Interviewer: The target is a bacterial addiction module toxin of the HicA family: MPNIPIVRAEKLVKVLKKNGFIHFRSKGSHQIFVNKAKKITVSVPVHKGRDLGKGITLAILKDAEISLDKFLKDI

The starting binder is a nanobody, numbered sequentially along its chain: EVQLQESGGGLVQAGGSLRLSCAASGRTSGLLAMGWFRQAPGKEREFVAEILLRYGTTYYADSVKGRFTISRDNAKNTVYLQMNSLKPEDTAVYYCAAYDYYYDSYRYWGQGTQVTVSS

Backbone model:
Amino acid sequence: MPNIPIVRAEKLVKVLKKNGFIHFRSKGSHQIFVNKAKKITVSVPVHKGRDLGKGITLAILKDAEISLDKFLKDI
Amino acid sequence: EVQLQESGGGLVQAGGSLRLSCAASGRTSGLLAMGWFRQAPGKEREFVAEILLRYGTTYYADSVKGRFTISRDNAKNTVYLQMNSLKPEDTAVYYCAAYDYYYDSYRYWGQGTQVTVSS
């Protein structure tokens, strides 16, 4: 049960970009990001004015292979 | 290297349906997406549909939304284009294409399959 702050999707997107991810495609509320070097693709639900759920945030960080320490540094 | 093979083209009357298939072989682990493009005589090749391989997310050109459906086989490196309510304006050579991580582009292309829609 990692202790992380609750964040908006925009904050998570900034962290992804600091970690080599670039925007690839969008559909509806979801933005798709790609790290070409690692061949990783992640999908981020973006709803203006709403926080991401902690579970979704942790799942995206795991899929992106971004450690919690790195996430907390990059916030 | 990735090889793409289209099938399923042909002649069909307006209002009819047709299903195209594209089988991918070779080093497919580096692909982000697969898609369909088309080229009518005297026109530039245009985007038709795309499916992202990880999430199954689909995208369509406005001209085909609601009529065409791109899908993939869960167990195979095969994508399909179900074309319903076909119009003469859909007449073209349809190309399967694959988007590669490394080249950041649709690098791999099939040889194309002719679709002809008669009125």
């Amino acid at each position: 049960m990692p202790n992380i702050p609750i964040v908006r999707a925009e904050k998570l997107v900034k962290v992804l970009k600091k970690n080599g991810f670039i925007h690839f495609r969008s559909k509806g509320s979801h933005q798709i990001f790609v790290n070409k070097a690692k061949k990783i693709t992640v999908s981020v639900p973006v709803h203006k004015g709403r926080d991401l759920g902690k579970g979704i945030t942790l799942a995206i960080l795991k899929d992106a292979e971004i450690s919690l320490d790195k996430f907390l540094k990059d916030i | 290297e990735v090889q793409l093979q289209e099938s399923g083209g042909g002649l069909v009357q307006a209002g009819g349906s047709l299903r195209l298939s594209c089988a991918a072989s070779g080093r497919t682990s580096g692909l982000l997406a697969m898609g369909w493009f088309r080229q009518a005589p005297g026109k530039e090749r245009e985007f038709v549909a795309e499916i992202l391989l990880r999430y199954g997310t689909t995208y369509y050109a406005d001209s085909v939304k609601g009529r065409f459906t791109i899908s993939r086989d869960n167990a195979k490196n095969t994508v399909y284009l179900q074309m319903n309510s076909l119009k003469p304006e859909d007449t073209a050579v349809y190309y399967c294409a694959a988007y590669d991580y490394y080249y950041d582009s649709y690098r791999y292309w099939g040889q194309g399959t002719q679709v002809t829609v008669s009125s």

How does it sit?

Designer: It lies across the target's strands. In the binder, L32 of CDR1, L52 of CDR2 and Y99 of CDR3 gather around target F24. Binder E50, R54 and D104 form salt bridges with target R25, D63 and K36, respectively. None of these binders has been made or tested, so all structures and binding effects are predictions.

Interviewer: What does the first trial, T58→V in CDR2, do?

Designer: Predicted binding is essentially unchanged, so the parent sequence stays. Threonine hydrogen-bonds to target K27 through both backbone and side chain. Valine keeps only the backbone bond, suggesting that the hydroxyl adds little.

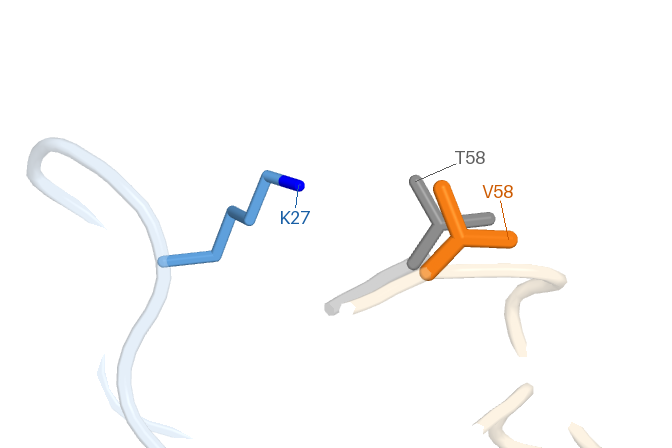
T58→V beside target K27, with the old side chain gray, the new one orange and target residues blue. The close-ups each come from a single predicted structure, whose polar contacts are dashed; a bond that most other predictions lack is treated as absent in the text.

Interviewer: And Y55→F with Y59→L, both in CDR2?

Designer: The pair is predicted to weaken binding. Y55 lies along target T41, V42 and S43, hydrogen-bonding to the backbone of T41 and S43, while Y59 rests against target R25 and K27. The variant has no reliable placement, and either replacement could be responsible.

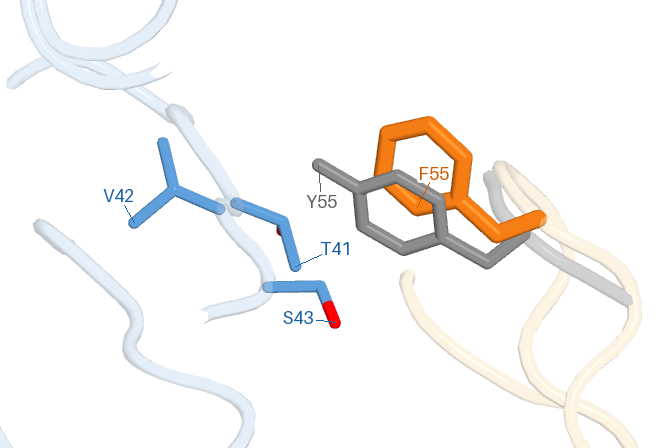
Y55→F overlaid on the parent pose, near target T41, V42 and S43.

Interviewer: What about L52→P?

Designer: The calculation disfavors it. Leucine nestles against target F24 and I32, whereas the proline variant finds no convincing fit. Proline probably covers less of that hydrophobic patch and may distort CDR2.

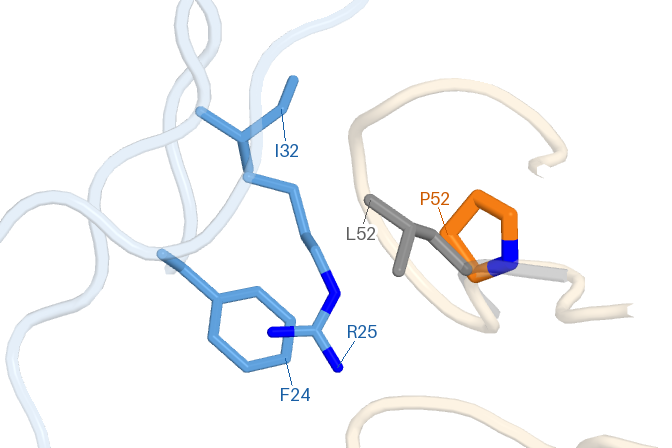
L52→P overlaid on the parent pose, near target F24, R25 and I32.

Interviewer: How does Y101→R in CDR3 fare?

Designer: It is predicted to diminish binding. Tyrosine lies against target V34 and K39 and hydrogen-bonds to T41 and the K39 backbone. With arginine the pose becomes uncertain, perhaps because a flexible positive chain is a poor substitute for a ring among the target's lysines.

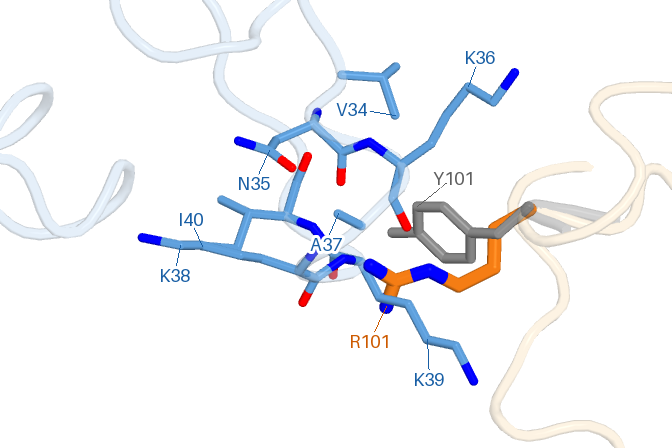
Y101→R overlaid on the parent pose, near target V34, K36, K39 and I40.

Interviewer: Suppose Y59→Q is made alone.

Designer: Binding is predicted to weaken, and the complex cannot be modelled with confidence. Tyrosine's flat ring suits the long side chains of target R25 and K27, and glutamine presumably offers them too little surface.

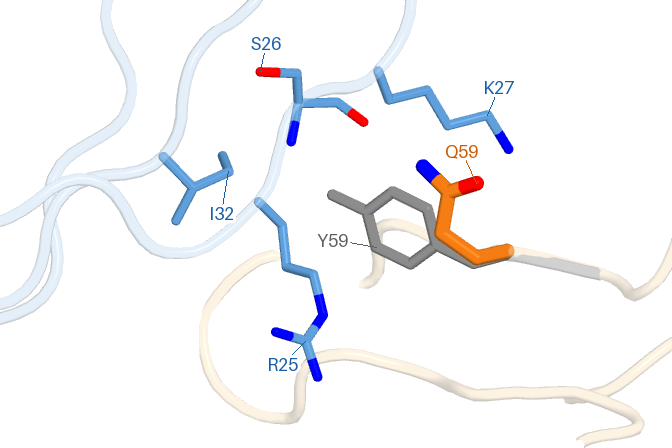
Y59→Q overlaid on the parent pose, near target R25 and K27.

Interviewer: What happens with D104→K in CDR3?

Designer: This charge reversal is disfavored by the calculation. Aspartate touches target K36 and forms a salt bridge with it. Lysine would likely repel that partner, although no dependable pose emerges to show it.

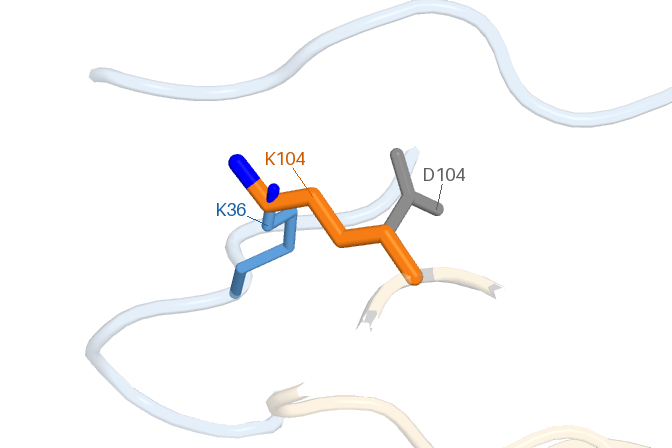
D104→K overlaid on the parent pose, beside target K36.

Interviewer: And Y101→D together with D104→N?

Designer: Together they are predicted to diminish binding, and the binder's position is unresolved. One removes the ring lying on target V34 and K39, the other the charge paired with target K36. Their effects cannot be separated.

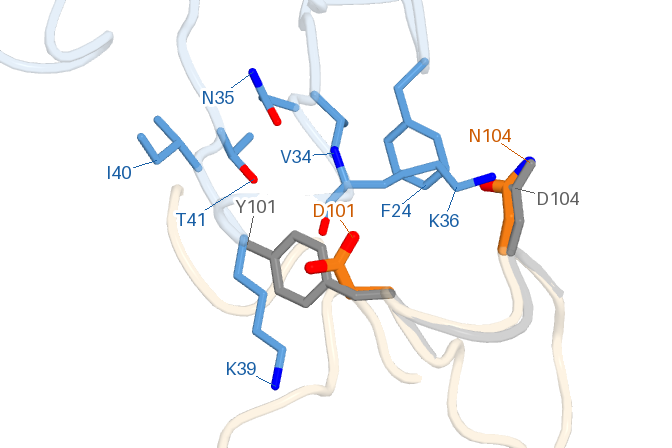
Y101→D and D104→N overlaid on the parent pose, near target V34, K36, K39 and T41.

Interviewer: What does Y99→W do?

Designer: It is predicted to strengthen binding and joins the parent sequence. Both rings contact target F24, but the larger tryptophan may cover it better. Elsewhere, binder T58 loses its side-chain bond to target K27, Y101 its bond to the K39 backbone, and D104 its packing on K36, so the contacts alone do not explain the gain.

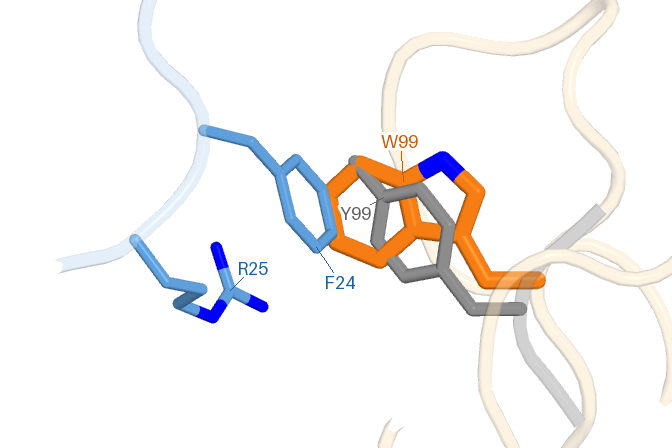
Y99→W beside target F24 and R25.

Interviewer: How about L32→A?

Designer: The calculation strongly disfavors it. Leucine spans target F24 and V34, and with alanine no trustworthy pose remains. A methyl group probably leaves a gap in this hydrophobic cluster.

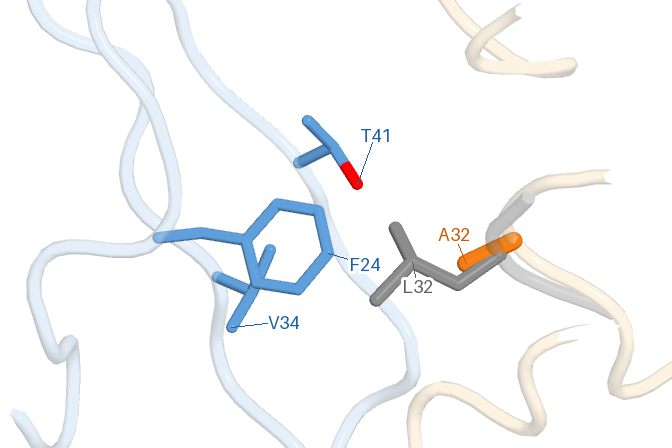
L32→A overlaid on the parent pose, near target F24, V34 and T41.

Interviewer: What comes of Y55→V?

Designer: Valine is predicted to boost binding, and it is carried forward. It still touches target T41 and V42 but gives up S43 and tyrosine's hydrogen bonds. Binder R54 trades packing on target T41 for a bond to the K39 backbone, and binder T58 regains its side-chain bond to K27. The smaller residue may let CDR2 settle more comfortably.

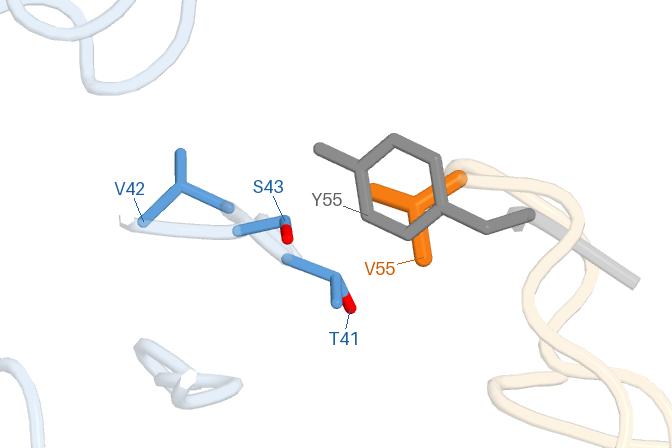
Y55→V beside target T41, V42 and S43.

Interviewer: And Y59→S with D104→E?

Designer: That combination is predicted to weaken binding. Glutamate preserves the salt bridge to target K36, but serine leaves target R25 and only grazes K27. Binder T58 loses its side-chain bond to K27, while R54 regains contact with target T41. The missing ring is a plausible cause, though this trial does not isolate it.

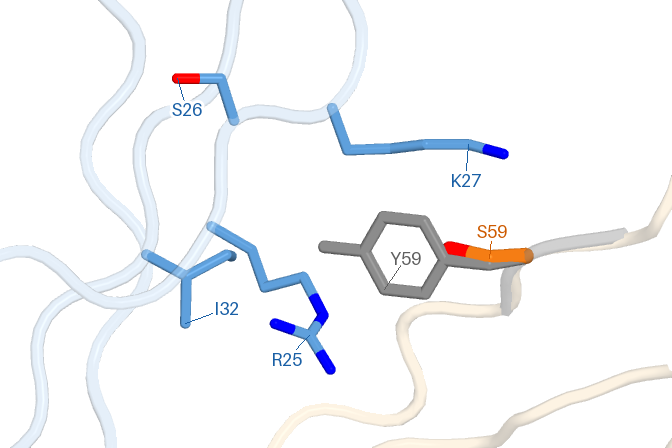
Y59→S near target R25, K27 and I32.

Interviewer: What about E50→D in CDR2?

Designer: Binding is predicted to diminish sharply, with no credible pose. Glutamate forms a salt bridge with target R25. Aspartate has the same charge but is one carbon shorter, so reach seems to matter.

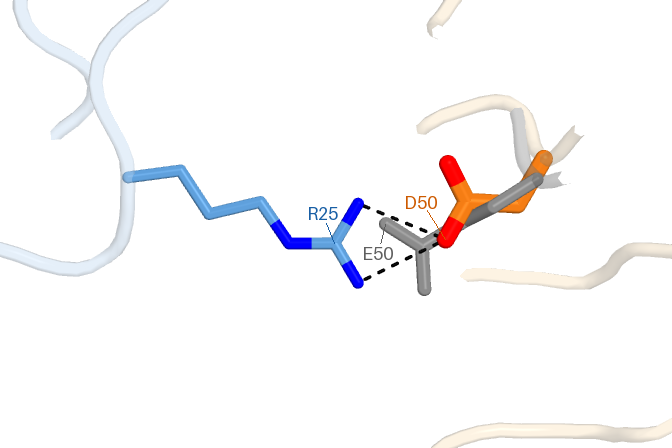
E50→D beside target R25.

Interviewer: How does R54→Y in CDR2 turn out?

Designer: It is heavily disfavored by the calculation. Arginine donates a hydrogen bond to the backbone of target K39, whereas the tyrosine variant has no settled placement. A rigid, neutral ring may be unable to take over that role.

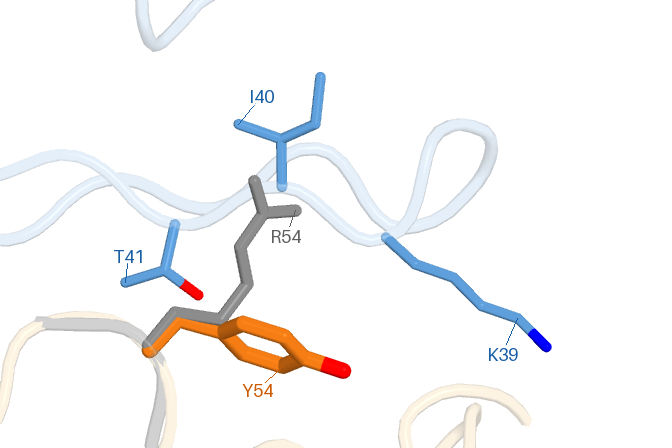
R54→Y overlaid on the parent pose, near target K39, I40 and T41.

Interviewer: And L52→D?

Designer: It is predicted to weaken binding greatly, and the pose is again in doubt. Burying a charge against target F24 and I32 would be costly. Taken with proline, this suggests that the site needs leucine's nonpolar bulk.

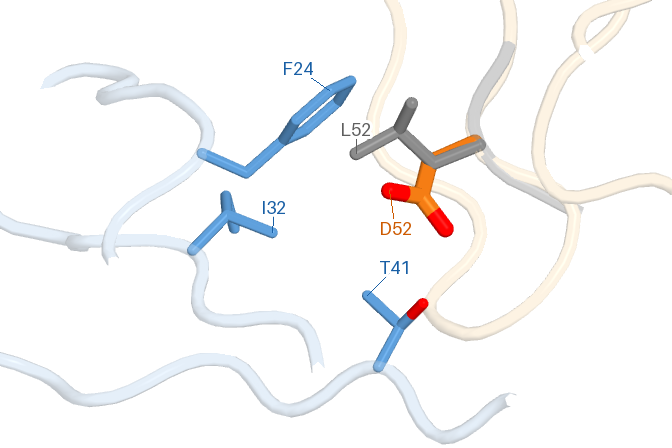
L52→D overlaid on the parent pose, near target F24, I32 and T41.

Interviewer: What does T57→N in CDR2 do?

Designer: The calculation disfavors it. Threonine rests on target K27, while asparagine merely brushes target I32. Binder W99 picks up contact with target R25, but T58 loses its side-chain bond to K27. Threonine's methyl group may better suit the lysine's carbon chain.

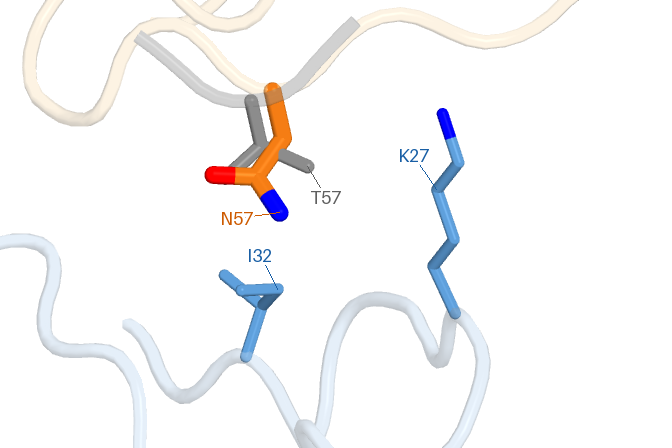
T57→N near target K27 and I32.

Interviewer: What about R54→V?

Designer: A large drop in binding is predicted, with no clear docking position. Valine's short, nonpolar side chain cannot reproduce arginine's bond to the target K39 backbone. Like tyrosine, it also removes the positive charge.

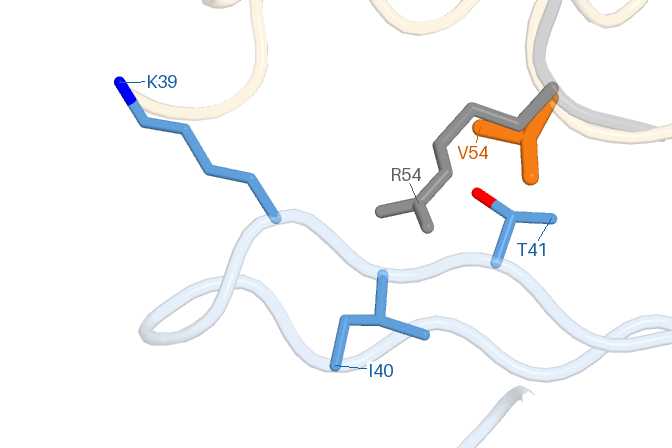
R54→V overlaid on the parent pose, near target K39, I40 and T41.

Interviewer: And R54→K with Y102→L in CDR3?

Designer: The pair is favored by the calculation, and both enter the parent sequence. Lysine keeps the bond to the target K39 backbone and adds packing on T41. Binder position 102 has no lasting target contact before or after. Lysine offers the more visible explanation, but leucine could act through the loop's shape, so neither gets sole credit.

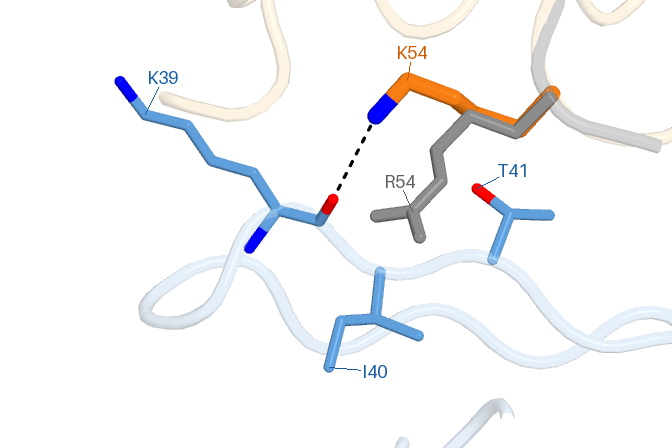
R54→K beside target K39, I40 and T41.

Interviewer: How do L32→I and W99→Y fare together?

Designer: They are predicted to diminish binding. Isoleucine still meets target F24 and V34, and tyrosine still meets F24, so the contacts do not reveal why. Undoing the earlier tryptophan gain may contribute, leaving isoleucine's own effect unknown.

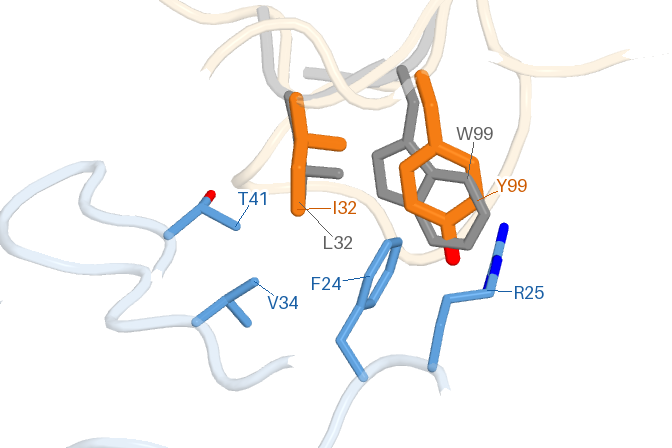
L32→I and W99→Y near target F24, R25, V34 and T41.

Interviewer: What happens with Y59→K?

Designer: It is predicted to weaken binding severely. The ring against target R25 and K27 gives way to a positive charge close to R25, and binder L32 loses contact with target V34. Repulsion probably compounds the loss of packing.

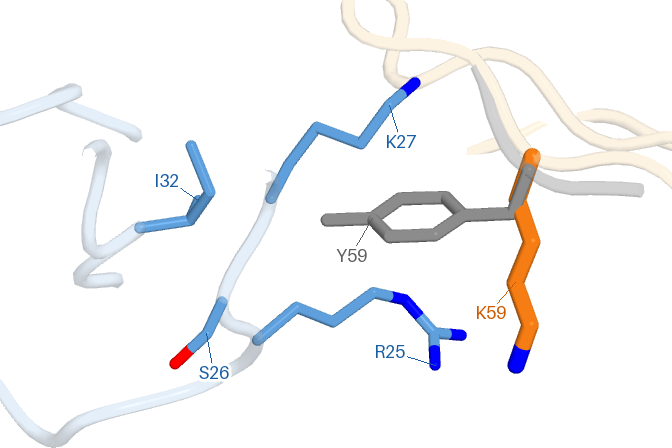
Y59→K near target R25, K27 and I32.

Interviewer: Which design comes out best overall?

Designer: The one carrying R54→K, Y55→V, Y99→W and Y102→L. It is predicted to bind far more strongly than the start, with a confidently modelled interface.

Its sequence is: EVQLQESGGGLVQAGGSLRLSCAASGRTSGLLAMGWFRQAPGKEREFVAEILLKVGTTYYADSVKGRFTISRDNAKNTVYLQMNSLKPEDTAVYYCAAWDYLYDSYRYWGQGTQVTVSS

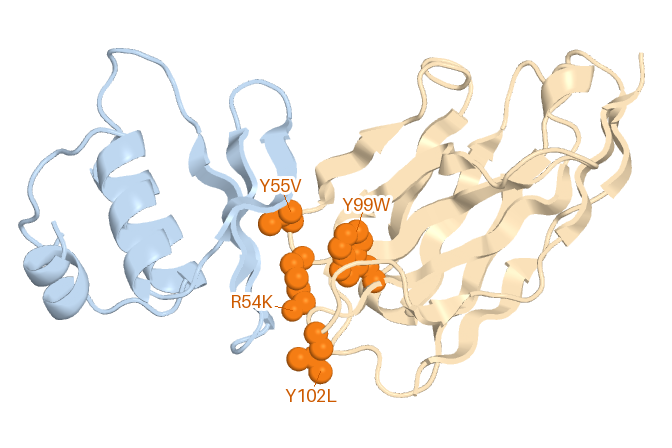
The final complex, with the target pale blue, the binder pale orange and side chains that differ from the start as orange spheres.

Interviewer: So what does this target want from a binder?

Designer: The predictions favor hydrophobic cover for target F24, I32 and V34, supplied by binder L32, L52 and W99. Around target R25 and K27, they favor the long acidic side chain of binder E50, the ring of Y59 and the compact T57, while T58's hydroxyl seems dispensable.

Near target K39 and T41, they favor a long, positive hydrogen-bond donor at binder position 54, valine over tyrosine at 55, and tyrosine at 101. In the final model, that tyrosine lies against target V34, K36, K39 and I40 and hydrogen-bonds to T41. An acid at binder position 104 suits target K36.

They disfavor shrinking binder L32, shortening E50, putting proline or aspartate at 52, placing tyrosine or valine at 54, and giving up the ring at 59. Positive charge is best kept from binder positions 59, 101 and 104, which face the target's own arginine and lysines.